# Nanobody variants against mitogen-activated protein kinase kinase kinase 5-like

Target, mitogen-activated protein kinase kinase kinase 5-like (Amniota): MKIETNRLLEELVQKEKELQALLCQAIEEKDQEIKHLKLKSQPIDIPGLPACHLNSPGANTEDSELTEWLRENGADEDTISRFLAEDYSLADVLYYVTRDDLKCLRLRGGMLCTLWKAITDFRDKQT

Starting nanobody, numbered sequentially along the chain: EVQLVESGGGLVQAGGSLRLSCVASGIIISTADMAWYRQPPGNERDWVATIVDHTTDYADSVKGRFTVSRDNAKNTLYLQMNSLEPEDTATYYCWDLERDIWGQGTLVTVSS

Structure prediction before any mutation:
Amino acid sequence: MKIETNRLLEELVQKEKELQALLCQAIEEKDQEIKHLKLKSQPIDIPGLPACHLNSPGANTEDSELTEWLRENGADEDTISRFLAEDYSLADVLYYVTRDDLKCLRLRGGMLCTLWKAITDFRDKQT
Amino acid sequence: EVQLVESGGGLVQAGGSLRLSCVASGIIISTADMAWYRQPPGNERDWVATIVDHTTDYADSVKGRFTVSRDNAKNTLYLQMNSLEPEDTATYYCWDLERDIWGQGTLVTVSS
Repeated sequence: MKIETNRLLEELVQKEKELQALLCQAIEEKDQEIKHLKLKSQPIDIPGLPACHLNSPGANTEDSELTEWLRENGADEDTISRFLAEDYSLADVLYYVTRDDLKCLRLRGGMLCTLWKAITDFRDKQT
Repeated sequence: EVQLVESGGGLVQAGGSLRLSCVASGIIISTADMAWYRQPPGNERDWVATIVDHTTDYADSVKGRFTVSRDNAKNTLYLQMNSLEPEDTATYYCWDLERDIWGQGTLVTVSS
């Protein structure tokens, strides 16, 4: 009887790991689709001039706001890079990112906890 | 209702050991993402350790001295604290990340 209980708990743990991996894969696929849609909205070039596509004001503003918020909450440069690679805006992080989204960034446990607490504290103030 | 209850704190001399317990009700500890925090007197809560997706991680100041474990049959999260130093004096809390629920805390005092 005790052996069956331990086996069931081990199976539950293994199933949870498998589900988390599938969820992270699905989130990554969704994030790639979002990136594709954002690229379609880039400005067109001005005829007769060299392309000035390096000036994407929305991307720079989003990166700056998110980076500042992350640094205020103790994020190191590796953490900031992981967020920027997913093209999250600060609004995405504060209003829409889930705990599972954060887990898929593969952050250190302390960073995960600190950022998730900051997000939930922000969201609690909005209600 | 979900509740977390910490226990096992107390007075211990430097170099000693304590094991803290966090007993959960209303959730299944074996599948929960959990953390240990501590709040030194007059300071903010500091992260100590996590167990997320069954992987443990520790603050650098406690790595090698503290160990997180679970007892799934008792629905309990443990923090084994060895080689305690006066700087470890704090109220220790467990936290359920998903539900944003904290225990009441258990005081650990480490004397010289």

Every structure and binding outcome here is computed, and none has been measured.

## 1. E98D

Basically, E98D pushes predicted binding upward, and this variant becomes the parent sequence. The shorter CDR3 acid keeps its salt bridge to target R99 but stops lying against that side chain. Binder D33 now touches R99 instead, and binder D57 gains a hydrogen bond to the target's G110 backbone. Other contacts are lost, so the benefit may come from a small resettling of the interface.

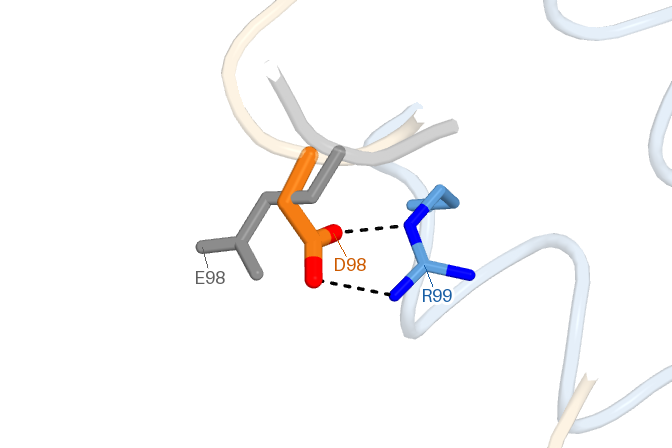
E98D beside target R99, with the old side chain gray, the new one orange and target residues blue. Here and below, any dashes link polar atoms that lie close in one sampled model; the text counts only contacts that most of the models share.

## 2. T50V

T50V, when placed in the parent sequence, shifts predicted binding favorably and is kept. Both residues at this CDR2 position rest against target G109 and C113. Valine replaces threonine's hydroxyl with a methyl, which probably suits this largely nonpolar patch.

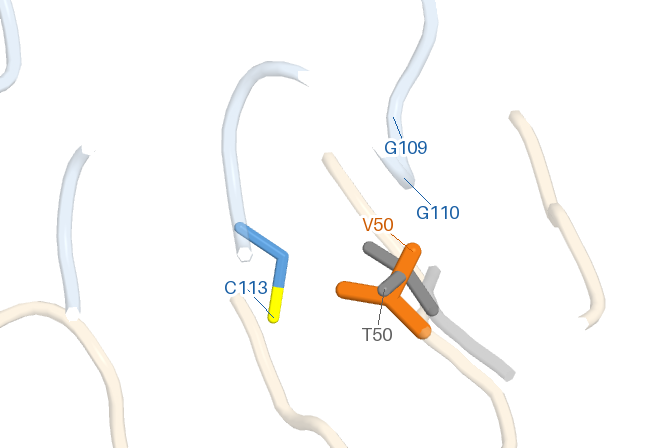
T50V with target G109, G110 and C113.

## 3. H54D and D100T

With H54D and D100T introduced, predicted affinity rises, and both are carried forward. In CDR2, position 54 trades contact with target V13 for a salt bridge to target K17. In CDR3, T100 removes a negative charge near target D124 and touches target W116 as well as T120. Both changes make electrostatic sense, but their contributions cannot be separated.

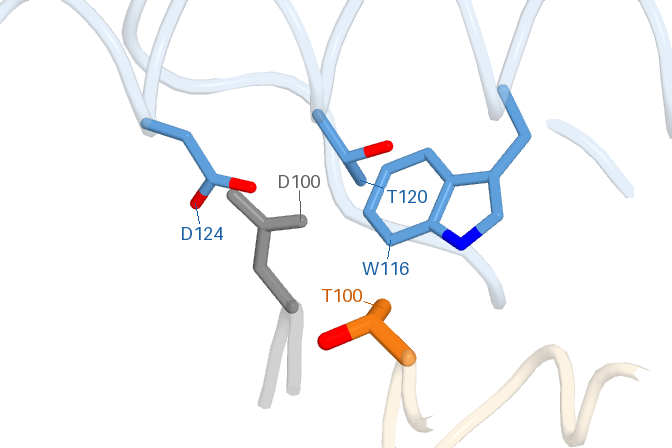
D100T with target W116, T120 and D124.

## 4. V50L and W95Y

The effect of V50L and W95Y on modelled engagement is a large reduction, so the parent sequence stays. In the parent, V50 meets target G109 and C113, while CDR3 W95 lies against target W116 and K117. The variant cannot be placed reliably. Leucine may crowd the helix, or tyrosine may cover too little of it.

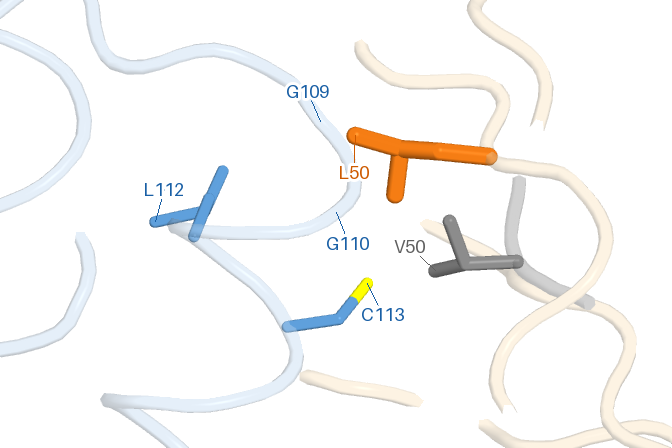
V50L with target G109, G110, L112 and C113.

## 5. D57L

Basically, D57L pushes predicted binding far downward and is dropped. D57 in CDR2 forms a salt bridge with target R108 and a hydrogen bond to the target's G110 backbone, at the start of a helix. A leucine side chain can do neither, which may explain why no dependable binding mode emerges.

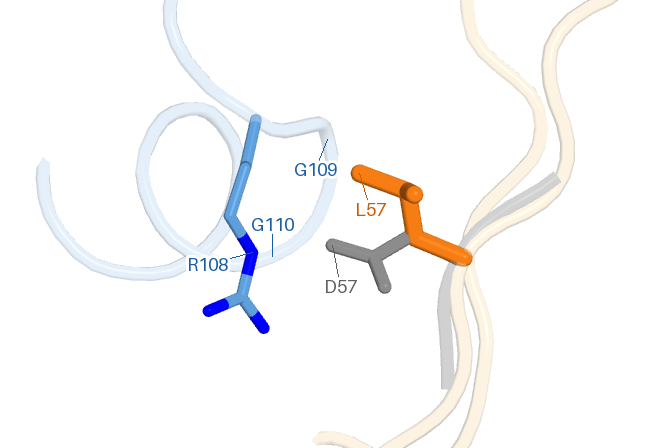
D57L laid onto the parent's pose, with target R108, G109 and G110.

## 6. T100P

T100P shifts predicted binding unfavorably, so threonine stays. Proline still reaches target T120 but loses target W116. That loss, or proline's constraint on the CDR3 backbone, could account for the decline.

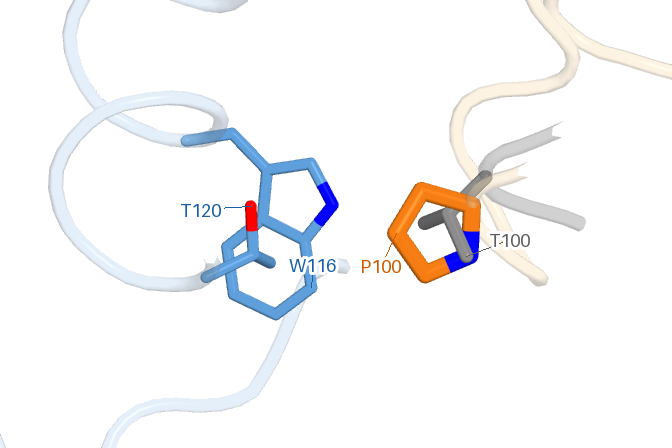
T100P with target W116 and T120.

## 7. L97I

With L97I introduced, predicted affinity falls, and the parent sequence is retained. Isoleucine preserves this CDR3 position's contacts with target R99, C113 and W116, including a backbone hydrogen bond to W116. However, binder Y37 and W47 lose their interactions with C113, and binder T100 leaves W116. Branching closer to the backbone may disturb how these neighbors sit.

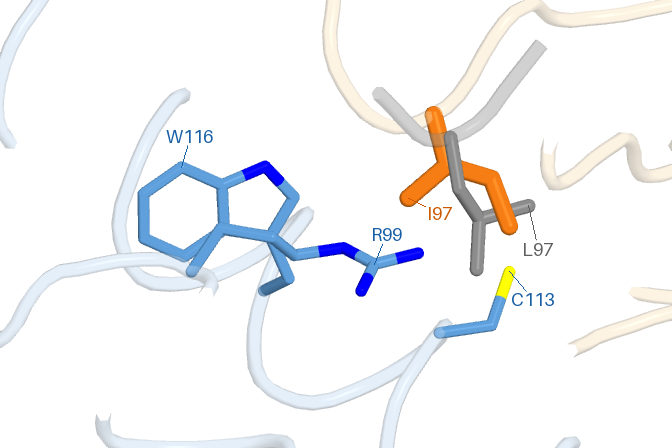
L97I with target R99, C113 and W116.

## 8. L97V and D98E

Modelled engagement with L97V and D98E is reduced relative to the parent sequence, and neither is kept. Valine retains only the backbone hydrogen bond to target W116, losing leucine's side-chain contacts. E98 keeps the salt bridge to target R99, but glutamate fared worse than aspartate in variant 1, so both mutations may contribute.

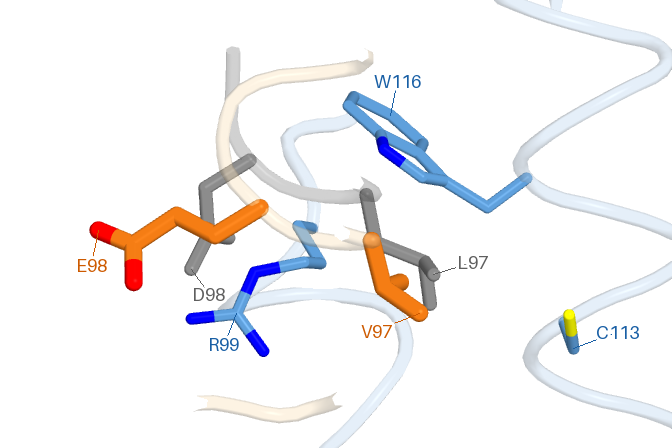
L97V and D98E with target R99, C113 and W116.

## 9. D33E and D53E

Basically, D33E with D53E pushes predicted binding sharply downward, and the pair is discarded. E33 in CDR1 still bridges target R99 and K103, whereas E53 in CDR2 loses its salt bridge to K103 and finds no stable partner. The charges are unchanged, so side-chain length seems to matter at one or both positions.

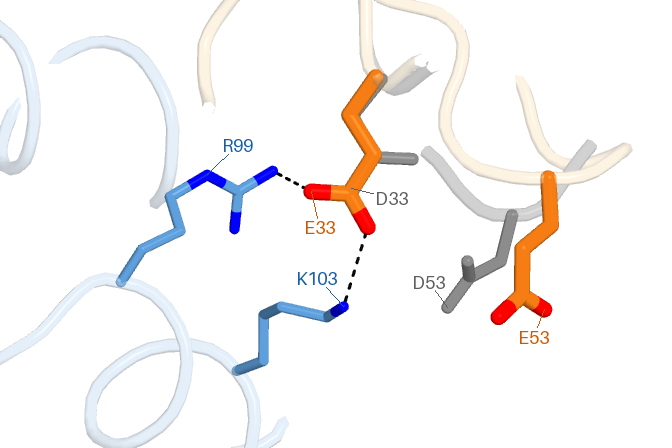
D33E and D53E with target R99 and K103, the old binder laid onto the new pose.

## 10. Y58K

Y58K, when placed in the parent sequence, leaves predicted binding about where it was and is not adopted. Tyrosine and lysine at this CDR2 position both only graze target R108, so there is probably little to gain or lose.

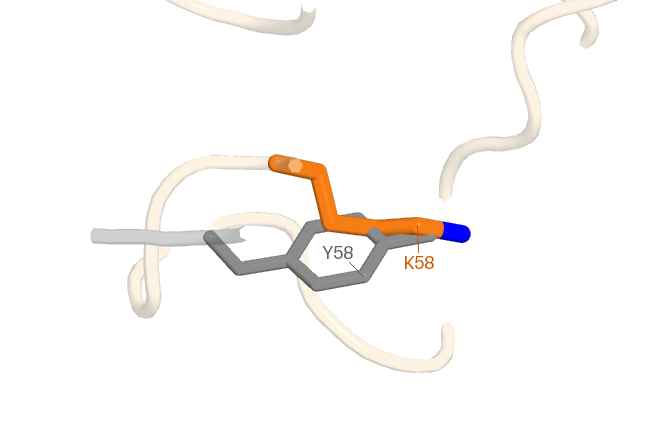
Y58K, with no target residue close enough to be drawn.

## 11. I28Y

With I28Y introduced, predicted affinity holds roughly steady, and the parent sequence stays. I28 in CDR1 leans on target L9, while tyrosine only brushes it. This contact appears to contribute little.

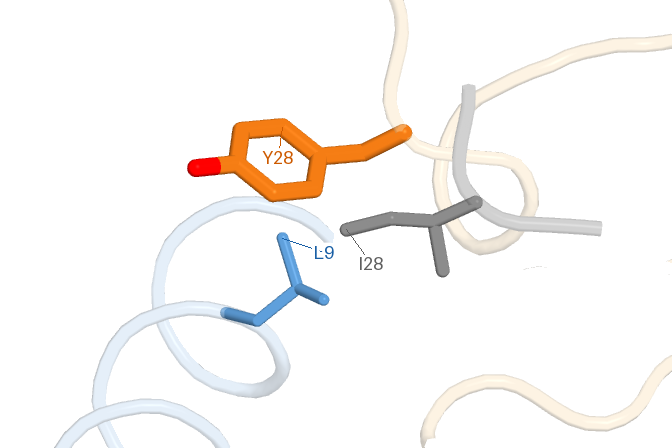
I28Y beside target L9.

## 12. L97K

The effect of L97K on modelled engagement is a steep decline, and leucine stays. The variant has no reliable placement on the target. Lysine would bring a positive charge to the spot where leucine meets target C113, W116 and the positive R99, a likely mismatch.

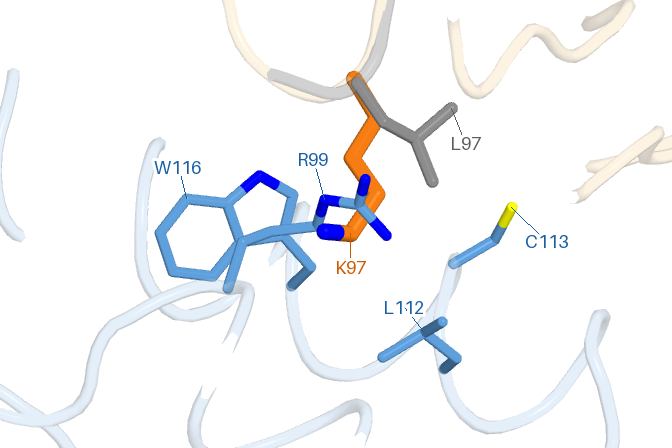
L97K laid onto the parent's pose, with target R99, L112, C113 and W116.

## 13. M34I and D98L

Basically, M34I with D98L pushes predicted binding upward, giving a new parent sequence. Position 34 in CDR1 makes no lasting target contact before or after. L98 gives up the salt bridge and lies against target R99, which binder D33 still pairs with, while binder L97 shifts from R99 to target L112. An acid at 98 thus appears dispensable, though an indirect benefit from I34 is also possible.

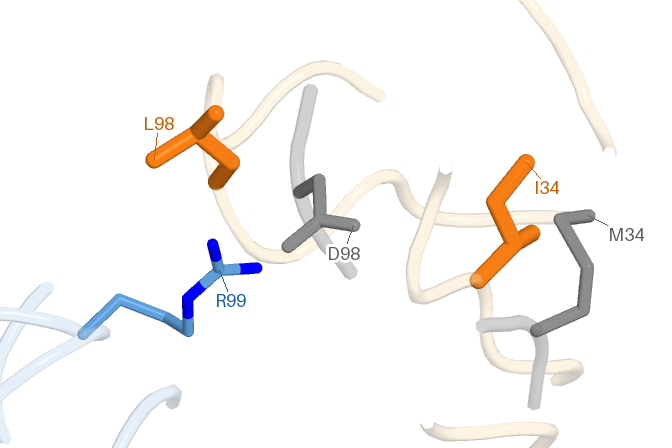
D98L and M34I, with target R99.

## 14. D57R

D57R shifts predicted binding very unfavorably and is dropped. Arginine still touches target G109 but loses the salt bridge to target R108 and the hydrogen bonds to the G109 and G110 backbone. As with leucine, losing the carboxylate is the likely cause, and repulsion from R108 may add to it.

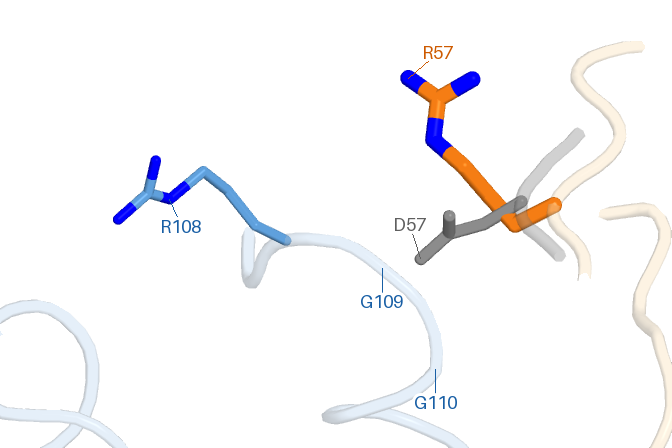
D57R with target R108, G109 and G110.

## 15. S30D and D57L

With S30D and D57L introduced, predicted affinity falls steeply, and the parent sequence stands. In CDR1, position 30 loses a marginal contact with target V13. L57 touches target G109 but makes none of aspartate's polar interactions. D57L alone was very costly in variant 5, so it probably explains much of this result.

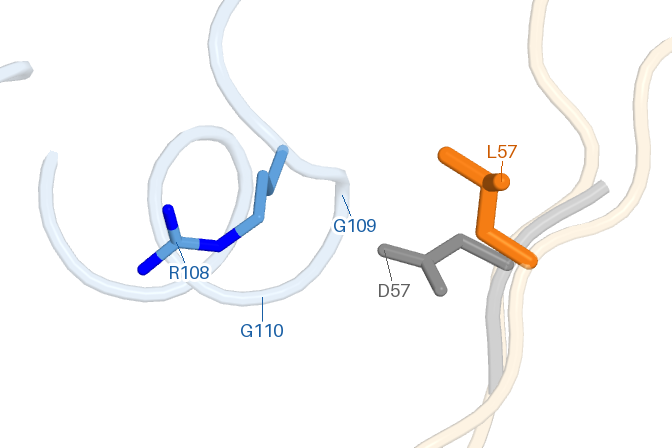
D57L with target R108, G109 and G110.

## 16. D33E and W95D

Modelled engagement with D33E and W95D is greatly reduced, and neither is kept. No trustworthy complex emerges. D33E lengthens the acid that bridges target R99 and K103, and W95D removes the large ring against target W116 and K117. Either could be responsible.

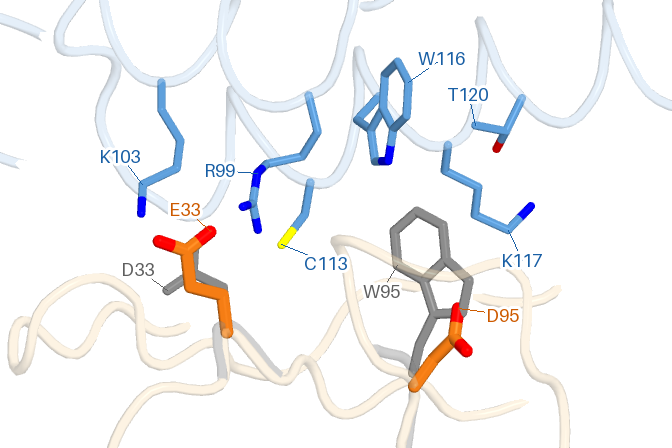
W95D and D33E laid onto the parent's pose, with target R99, K103, C113, W116, K117 and T120.

## 17. D54V and L98H

Basically, D54V with L98H pushes predicted binding downward, leaving the parent sequence in place. V54 loses the salt bridge to target K17, while H98 still rests against target R99. The missing bridge is a plausible cause, but neither mutation is tested alone.

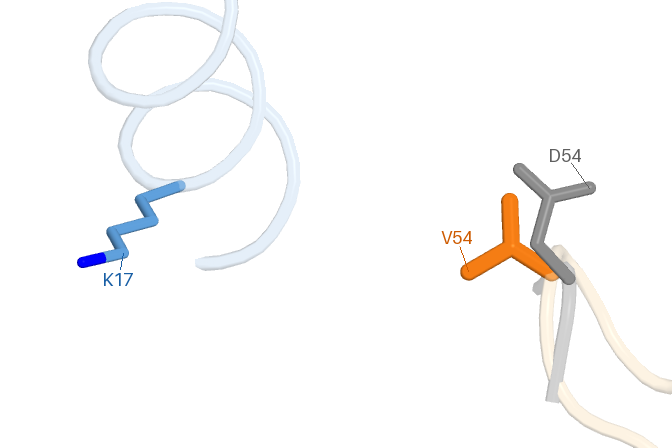
D54V beside target K17.

## Final design

Variant 13 is the best overall and is predicted to bind far better than the start, with a confidently modelled interface. It carries M34I, T50V, H54D, E98L and D100T.

Final sequence: EVQLVESGGGLVQAGGSLRLSCVASGIIISTADIAWYRQPPGNERDWVAVIVDDTTDYADSVKGRFTVSRDNAKNTLYLQMNSLEPEDTATYYCWDLLRTIWGQGTLVTVSS

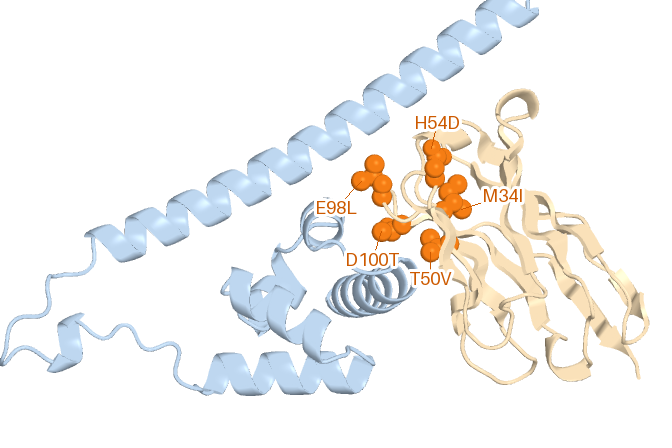
The final complex, with the target pale blue, the binder pale orange and side chains that differ from the start as orange spheres.

## What the target wants

The predictions favor short acids facing the target's basic residues: binder D57 at R108 and the G109–G110 backbone, D33 at R99 and K103, D53 at K103, and D54 at K17. The evidence is strongest for D57, since the others change only in pairs.

Along the target helix from G109 to T120, they favor closely fitting, uncharged side chains: valine at binder position 50, tryptophan at 95, leucine at 97 and threonine at 100, supported by framework Y37, W47 and W102. Binder position 98 can be nonpolar, and 28 and 58 tolerate the substitutions tried.

The predictions argue against losing the acid at 57, placing isoleucine or lysine at 97, or using proline at 100. Paired mutations also suggest caution in lengthening the acids at 33 and 53, shortening L97 or replacing W95.